Designing a nanobody against a Paenibacillus DUF1292 protein

The surface in question is a patch of beta strands and neighboring loops on a DUF1292 domain-containing protein from Paenibacillus. The strands display aromatic and aliphatic side chains among charged and polar ones, while one loop mixes cysteines with acidic residues. The binder is a 113-residue nanobody.

Target sequence: MMKYGAEHEEHQFDLKFREAEERGQWRDLYLDLTFKAGQAQPEDLEDPSVLVICNQHGDIVQIVLHDGGCDCEFQFTPMEKAQIEDFVAKHVSV

Starting nanobody: QVQLVESGGGLVQPGRSLRLSCAASGYDLSRNESAWYRQAPGKQRELVASILGTGFILYADSVKGRFTISRDNGKNTVYLQMNSLKPEDTAVYYCNVGRLKYWGQGTQVTVSS

The predicted pose of the binder on its target:
Amino acid sequence: MMKYGAEHEEHQFDLKFREAEERGQWRDLYLDLTFKAGQAQPEDLEDPSVLVICNQHGDIVQIVLHDGGCDCEFQFTPMEKAQIEDFVAKHVSV
Amino acid sequence: QVQLVESGGGLVQPGRSLRLSCAASGYDLSRNESAWYRQAPGKQRELVASILGTGFILYADSVKGRFTISRDNGKNTVYLQMNSLKPEDTAVYYCNVGRLKYWGQGTQVTVSS
């Protein structure tokens, strides 16, 4: 995970599909996120989860890290986004 | 206590512009998604534009290129600049923060000749 103006380590996650919500032409996927064993969760990240925003064709247009259900100052790295994209492709349907 | 105060709606002719404002108190817009929705009579409420805490912006296809969402963190206010208005843009426009949790009362925009 990256925080603005700092370098942070790459993390491995366990992801679980929670729910989907339609917002007009967009679909929001909510995923539960836990860090894999041996991974250190950042101290100032208390209740992490994932919002994946898709268009009507199922293409992912944004991946957002949430803390307590709100946007936060942490961002996923490209490799971490790839984990989430792979999970969505393999495990999430309608 | 979260309060959202919307302003800037009105009656305008097609092709004209309006700017909507949503001033928030009790909620920090700089770290959270802010959005504008609209609902026309007989239709479902639809997302018009959103700006994430990260600054990433979404637009509905029907407004892309004509509408601009922005945020002034110093005023804790989100805006919707609406250019080249069409009759199809007629709706009640709602400010939303907290991912569908907190809503303004709505402001009417009517585009009619």

Every structure and every change in binding described here comes from a prediction model's assessment of the interface, and none is measured. Residues are numbered sequentially along each chain, without an antibody numbering scheme. Each variant mutates the incumbent, the best design so far. The first incumbent is the starting nanobody, which the model cannot place on the target with confidence.

1. Arg99Ser, in CDR3, is predicted to bind worse. It trades a long, positive side chain for a small hydroxyl-bearing one, but neither design has a reliable pose, so contacts cannot explain the decline.

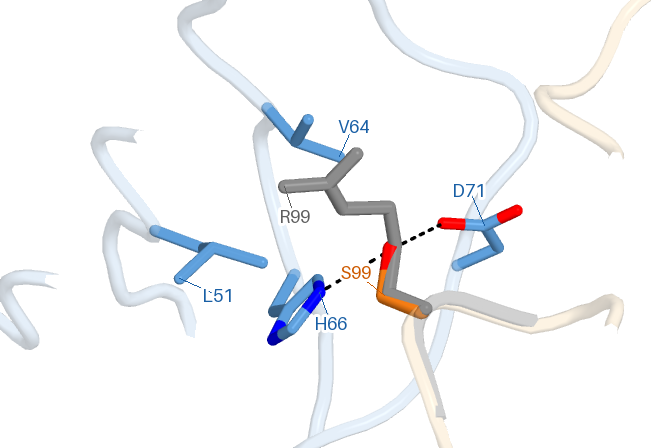
Arg99Ser with target Leu51, Val64, His66 and Asp71, the old binder laid onto the new pose; close-ups show old side chains gray, new ones orange and target residues blue. Here and below, any dashes link polar atoms that lie close in one sampled model; only those that persist from model to model count as bonds in the text.

2. Asn32Tyr + Leu100Asp leaves predicted binding essentially unchanged. CDR1 gains an aromatic ring and CDR3 a negative charge, yet the placement remains uncertain. The starting design stays.

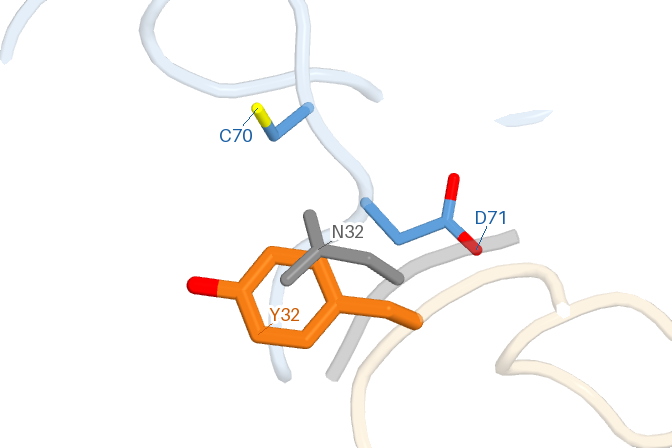
Asn32Tyr with target Cys70 and Asp71.

3. Phe56Asn is predicted to impair binding. A hydrophobic ring in CDR2 gives way to a small amide, again without a dependable pose to interpret.

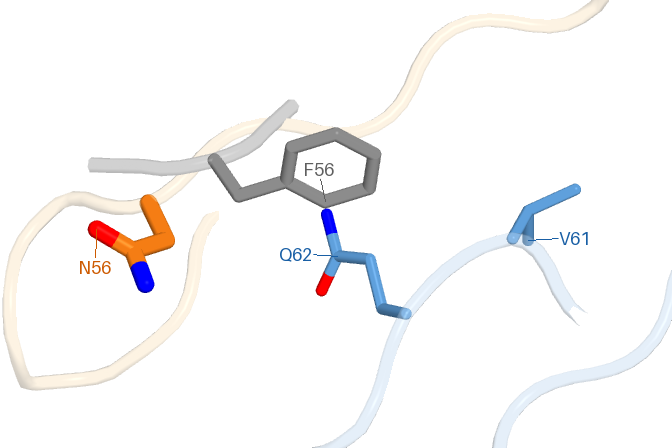
Phe56Asn with target Val61 and Gln62.

4. Tyr59Gln, in CDR2, outperforms the starting design in silico and becomes the incumbent. The nanobody now has a credible pose, in which Gln59 only grazes target Gln25 and Trp26. Such light contact does not readily account for the gain.

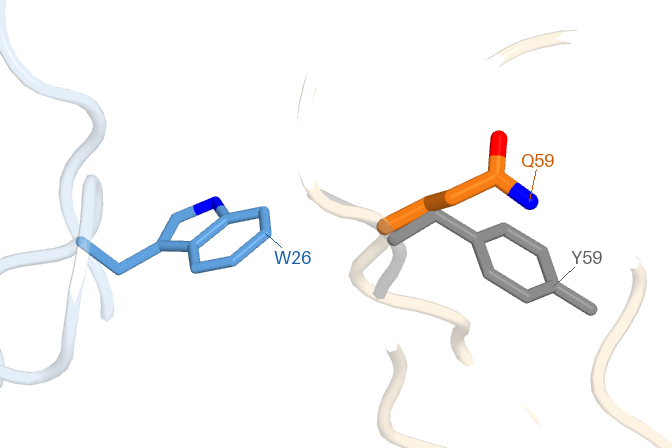
Tyr59Gln with target Trp26.

5. With Glu33Gln + Phe56Asn, predicted binding is sharply reduced. In the incumbent, Glu33 of CDR1 forms a salt bridge with target Arg23, and Phe56 rests against target Gln62. The variant removes both the charge and the ring, and the pose becomes unreliable. Either loss could be responsible.

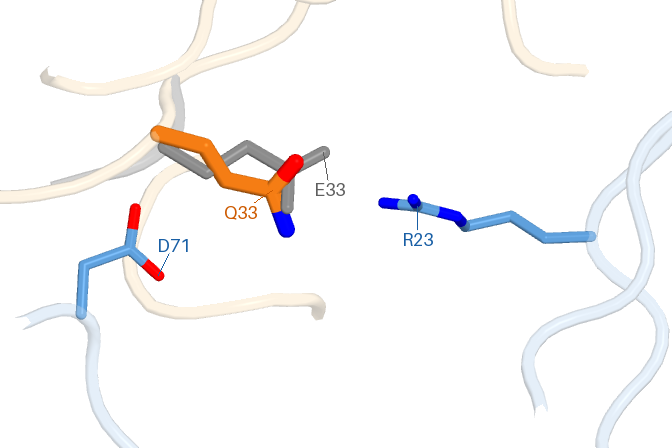
Glu33Gln with target Arg23 and Asp71, the variant laid onto the earlier design's pose.

6. Arg31Gln + Arg99Ile is less likely to bind, by the model. Arg31 in CDR1 had leaned on target Glu73 and formed a salt bridge with it. Arg99 had paired with target Glu21 and Asp28 and hydrogen-bonded to Tyr30, though close to the positive Arg23. With both arginines gone the model cannot settle on a placement, and their contributions cannot be separated.

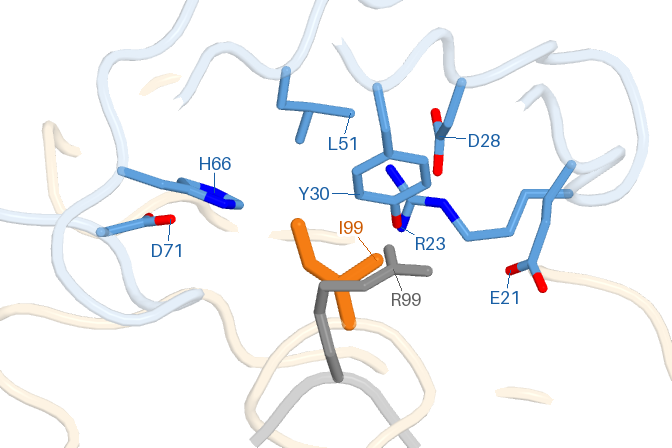
Arg99Ile with target Glu21, Arg23, Asp28 and Tyr30 among the surrounding residues.

7. Arg99His is predicted to bind far better and takes over as incumbent. Histidine gives up the salt bridges but keeps a hydrogen bond to target Tyr30, and its ring nestles against Tyr30, Leu51 and His66. The unfavorable charge pairing with Arg23 also disappears. A compact polar ring probably suits this site because it combines packing with hydrogen bonding, as serine and isoleucine cannot. Elsewhere, binder Leu52 shifts from target Ile53 to Gln62, binder Thr54 meets Gln75, and binder Glu33 draws near the like-charged Asp71.

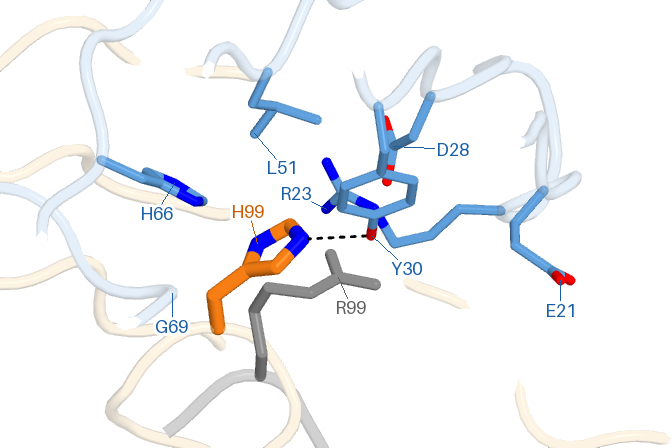
Arg99His with target Glu21, Arg23, Asp28, Tyr30, Leu51 and His66.

8. Tyr27Ile, in CDR1, underperforms badly in silico. The tyrosine only brushes target Cys70, the isoleucine makes no lasting contact, and binder Leu100 loses its packing against target Arg23. The penalty seems too large for these contacts, so the ring may help shape the nanobody's own loops.

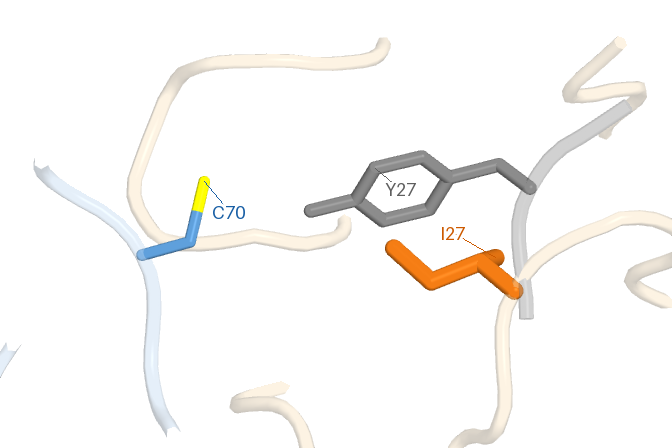
Tyr27Ile with target Cys70.

9. Predicted binding is about the same for Asn32Met + Gly98Ala. Both original residues skim the target's acidic loop. Now Met32 lies against Asp71 and Cys72, and Ala98 in CDR3 against Cys70, while binder Arg31 stops packing against Glu73. The gains and the loss may cancel, and the incumbent stands.

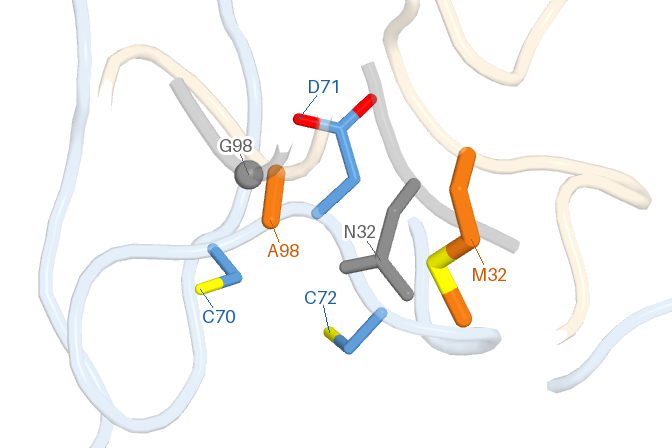
Asn32Met + Gly98Ala with target Cys70, Asp71 and Cys72.

10. Asn32Asp is predicted to impair binding severely. Where asparagine lightly touched target Cys70 and Asp71, aspartate presses against both and hydrogen-bonds to the Asp71 backbone. It also sets a negative charge beside that residue's carboxylate. Repulsion plausibly outweighs the added contact, even though binder Glu33 is no longer close to Asp71. This fits the tolerance of uncharged tyrosine and methionine here, although both came with second mutations.

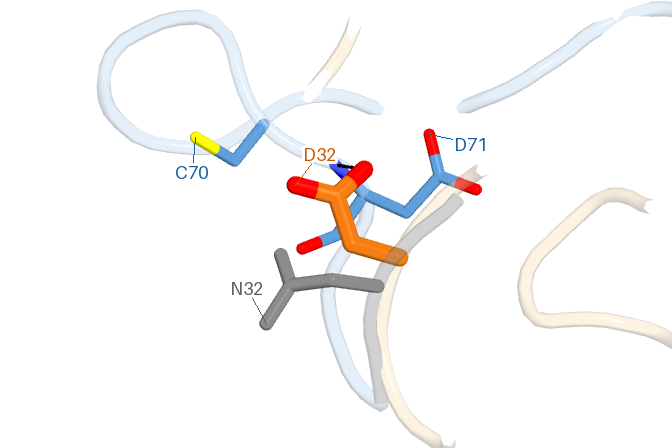
Asn32Asp with target Cys70 and Asp71.

11. Leu58Phe, in CDR2, is much less likely to bind, by the model. Leucine sits against target Trp26 and Ile53, and phenylalanine keeps both while reaching Val61. However, binder Thr54 loses target Gln75 and binder Phe56 loses Gln62. The larger ring appears to displace the rest of CDR2, a cost that a new contact between His99 and target Arg23 does not repay.

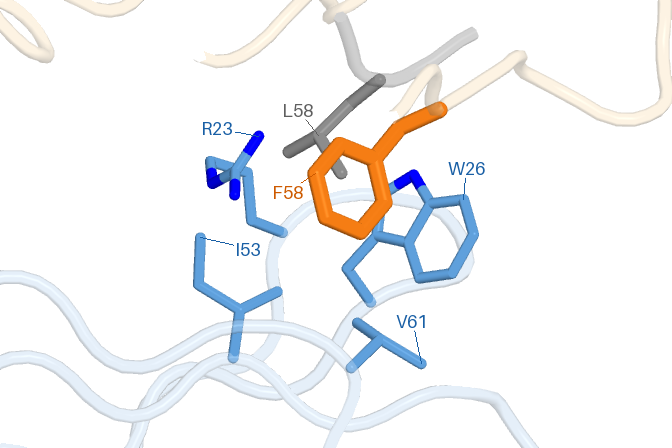
Leu58Phe with target Arg23, Trp26, Ile53 and Val61.

12. Glu33Trp is predicted to bind far worse. Glutamate held the salt bridge to target Arg23, despite lying near Asp71. With a bulky, neutral indole in its place, no trustworthy pose remains. Lost charge, crowding or both could be the cause.

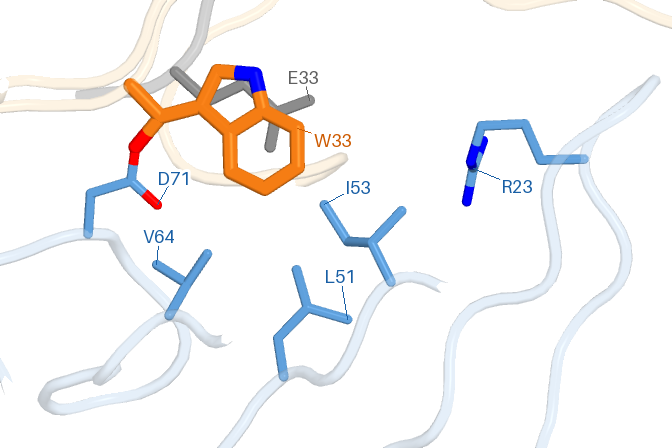
Glu33Trp with target Arg23, Leu51, Ile53, Val64 and Asp71.

13. For Glu33Asn, predicted binding is greatly reduced. This small, polar side chain also leaves the placement uncertain, so bulk alone is an unlikely explanation. Glutamine, tryptophan and asparagine all lack the negative charge, suggesting that the bridge to target Arg23 is worth more than relief from nearby Asp71.

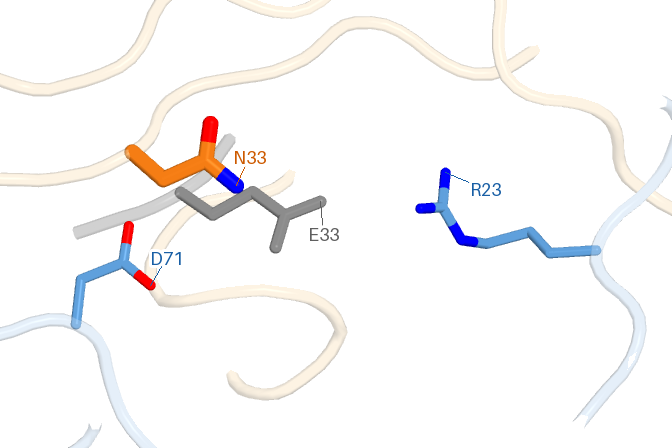
Glu33Asn with target Arg23 and Asp71.

14. Arg31Tyr + Ser50Ile is predicted to improve binding, and both mutations enter the incumbent. Tyr31 gives up the salt bridge to target Glu73 but still lies against that residue and adds contact with target Tyr4. Ile50 in CDR2, like the serine before it, only just reaches target Arg23, while binder Leu52 regains target Ile53. Broader packing may explain the gain, but neither mutation is tested alone.

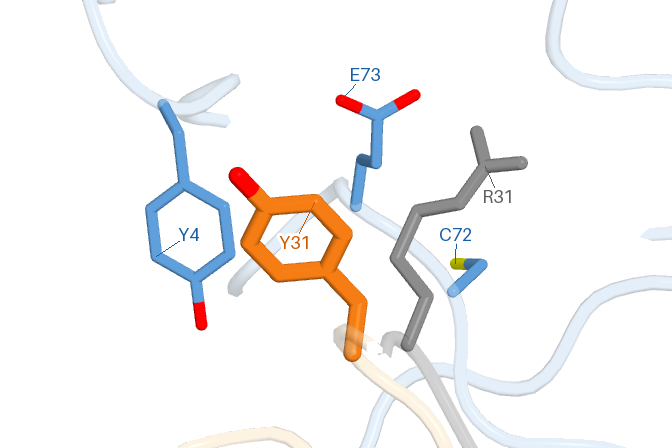
Arg31Tyr with target Tyr4, Cys72 and Glu73.

15. Tyr31Asp + Leu52Ile falls far behind the incumbent in silico. Asp31 loses target Tyr4 and Glu73 and merely skims Asp71 and Cys72, bringing an acid to an acidic loop. Ile52, branched closer to the backbone than leucine, exchanges target Ile53 and Gln62 for Val64. Either change could do the damage, and a new backbone hydrogen bond between binder Glu33 and target Asp71 does not make up for it.

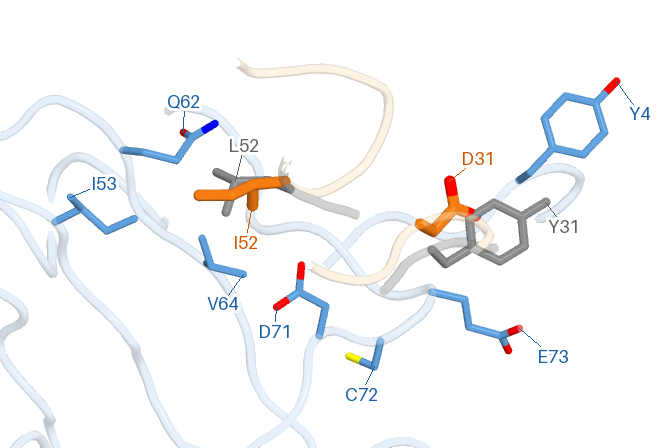
Tyr31Asp + Leu52Ile with target Tyr4, Ile53, Gln62, Val64, Asp71, Cys72 and Glu73.

16. His99Asp is predicted to bind much worse. The ring that engaged target Tyr30, Leu51 and His66 is gone, and the model no longer places the nanobody reliably. Aspartate probably offers too little packing surface, and its charge may be unwelcome near target Asp28.

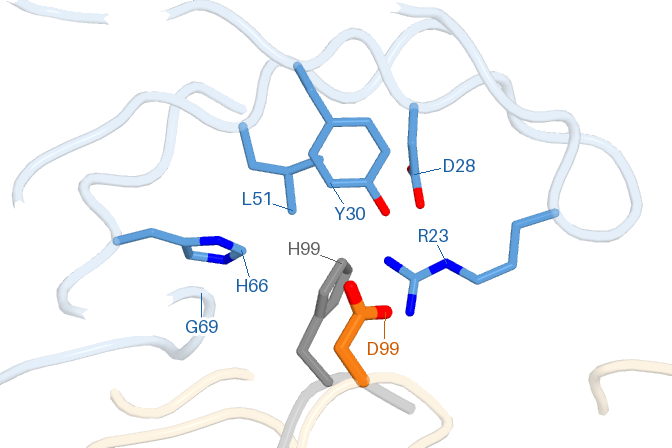
His99Asp with target Arg23, Asp28, Tyr30, Leu51 and His66, the variant laid onto the earlier design's pose.

17. Ile50Val makes no appreciable difference to predicted binding. Both side chains have only marginal contact with target Arg23, so the extra carbon seems to matter little. The incumbent keeps Ile50.

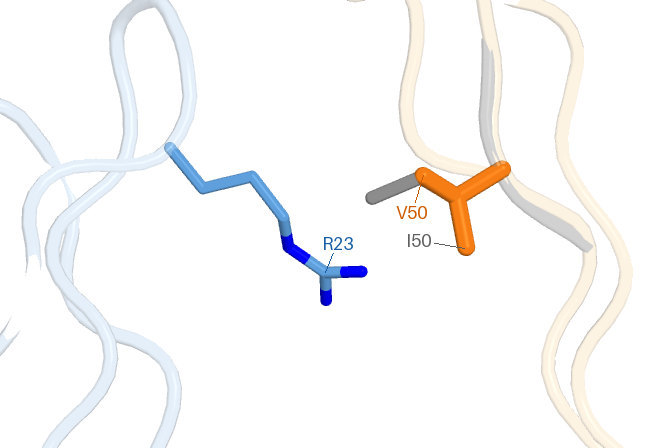
Ile50Val with target Arg23.

18. Leu100Pro is predicted to impair binding heavily. Leucine's light contacts with target Arg23 and Tyr30 vanish, and neighboring His99 leaves Leu51 and His66 for Arg23. Binder Phe56 also loses target Val61, although Tyr31 picks up Cys72. Proline's constrained backbone probably pulls the histidine out of position. That would fit aspartate being tolerated here earlier, albeit in a double mutant with an uncertain pose.

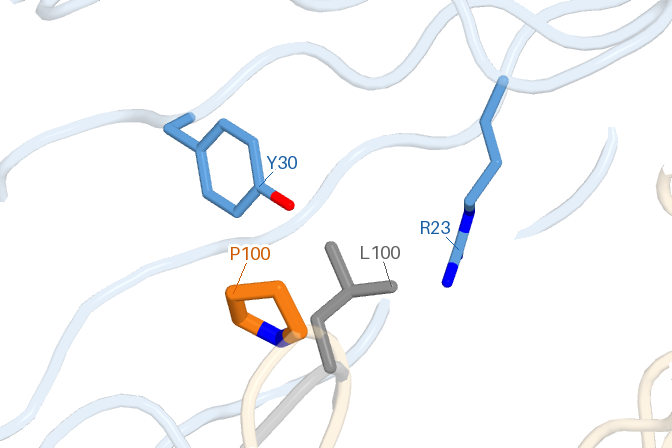
Leu100Pro with target Arg23 and Tyr30.

19. Gly53Glu, in CDR2, is far less likely to bind, by the model. The glycine makes a backbone hydrogen bond to target Asp71, whereas the variant has no dependable pose. Glutamate likely adds both bulk and negative charge where the two chains approach closely.

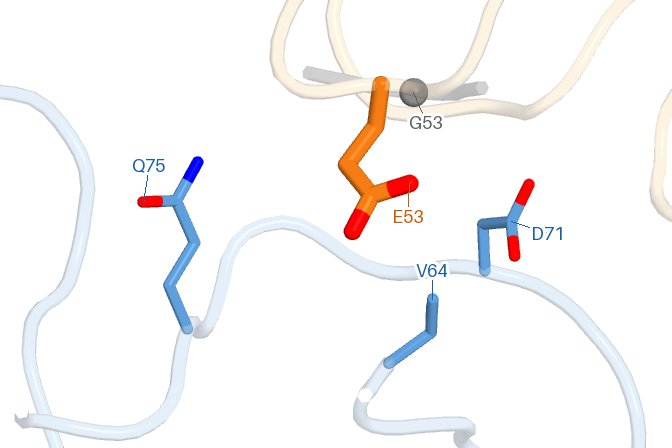
Gly53Glu with target Val64, Asp71 and Gln75.

The best design overall is variant 14, carrying Arg31Tyr + Ser50Ile + Tyr59Gln + Arg99His. It has a confidently modelled interface and is predicted to bind far better than the start.

Final nanobody: QVQLVESGGGLVQPGRSLRLSCAASGYDLSYNESAWYRQAPGKQRELVAIILGTGFILQADSVKGRFTISRDNGKNTVYLQMNSLKPEDTAVYYCNVGHLKYWGQGTQVTVSS

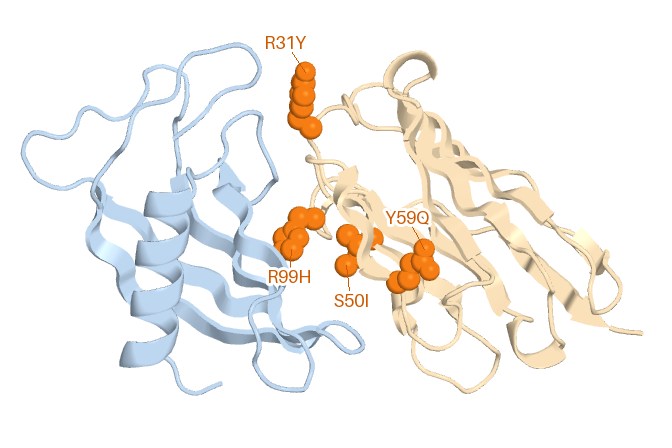
The final complex, with the target pale blue, the binder pale orange and side chains that differ from the start as orange spheres.

On the target's strands, the predictions favor a compact, hydrogen-bonding ring at binder position 99, where histidine meets Tyr30, Leu51 and His66, and a glutamate at 33 to pair with Arg23. Beside these, binder Leu52, Phe56 and Leu58 cover target Trp26, Ile53, Val61 and Gln62, with leucine preferred to phenylalanine at 58. Framework Leu47 and Asp61, never mutated here, extend the modelled interface across target Arg23 to Trp26.

Along the target's loops, the favored design has a tyrosine at 31 against Tyr4 and Glu73, a glycine at 53 whose backbone bonds to Asp71, and a threonine at 54 against Gln75. Binder Tyr27 and Gln59 are preferred to the alternatives tried despite little direct contact, while position 50 accepts isoleucine or valine.

The predictions argue against new acids at 32, 53 and 99, and possibly 31, as well as against neutralizing Glu33 or placing proline beside His99. Extra contact at a single residue does not improve predicted binding when it comes with a like charge or costs neighboring residues their own contacts.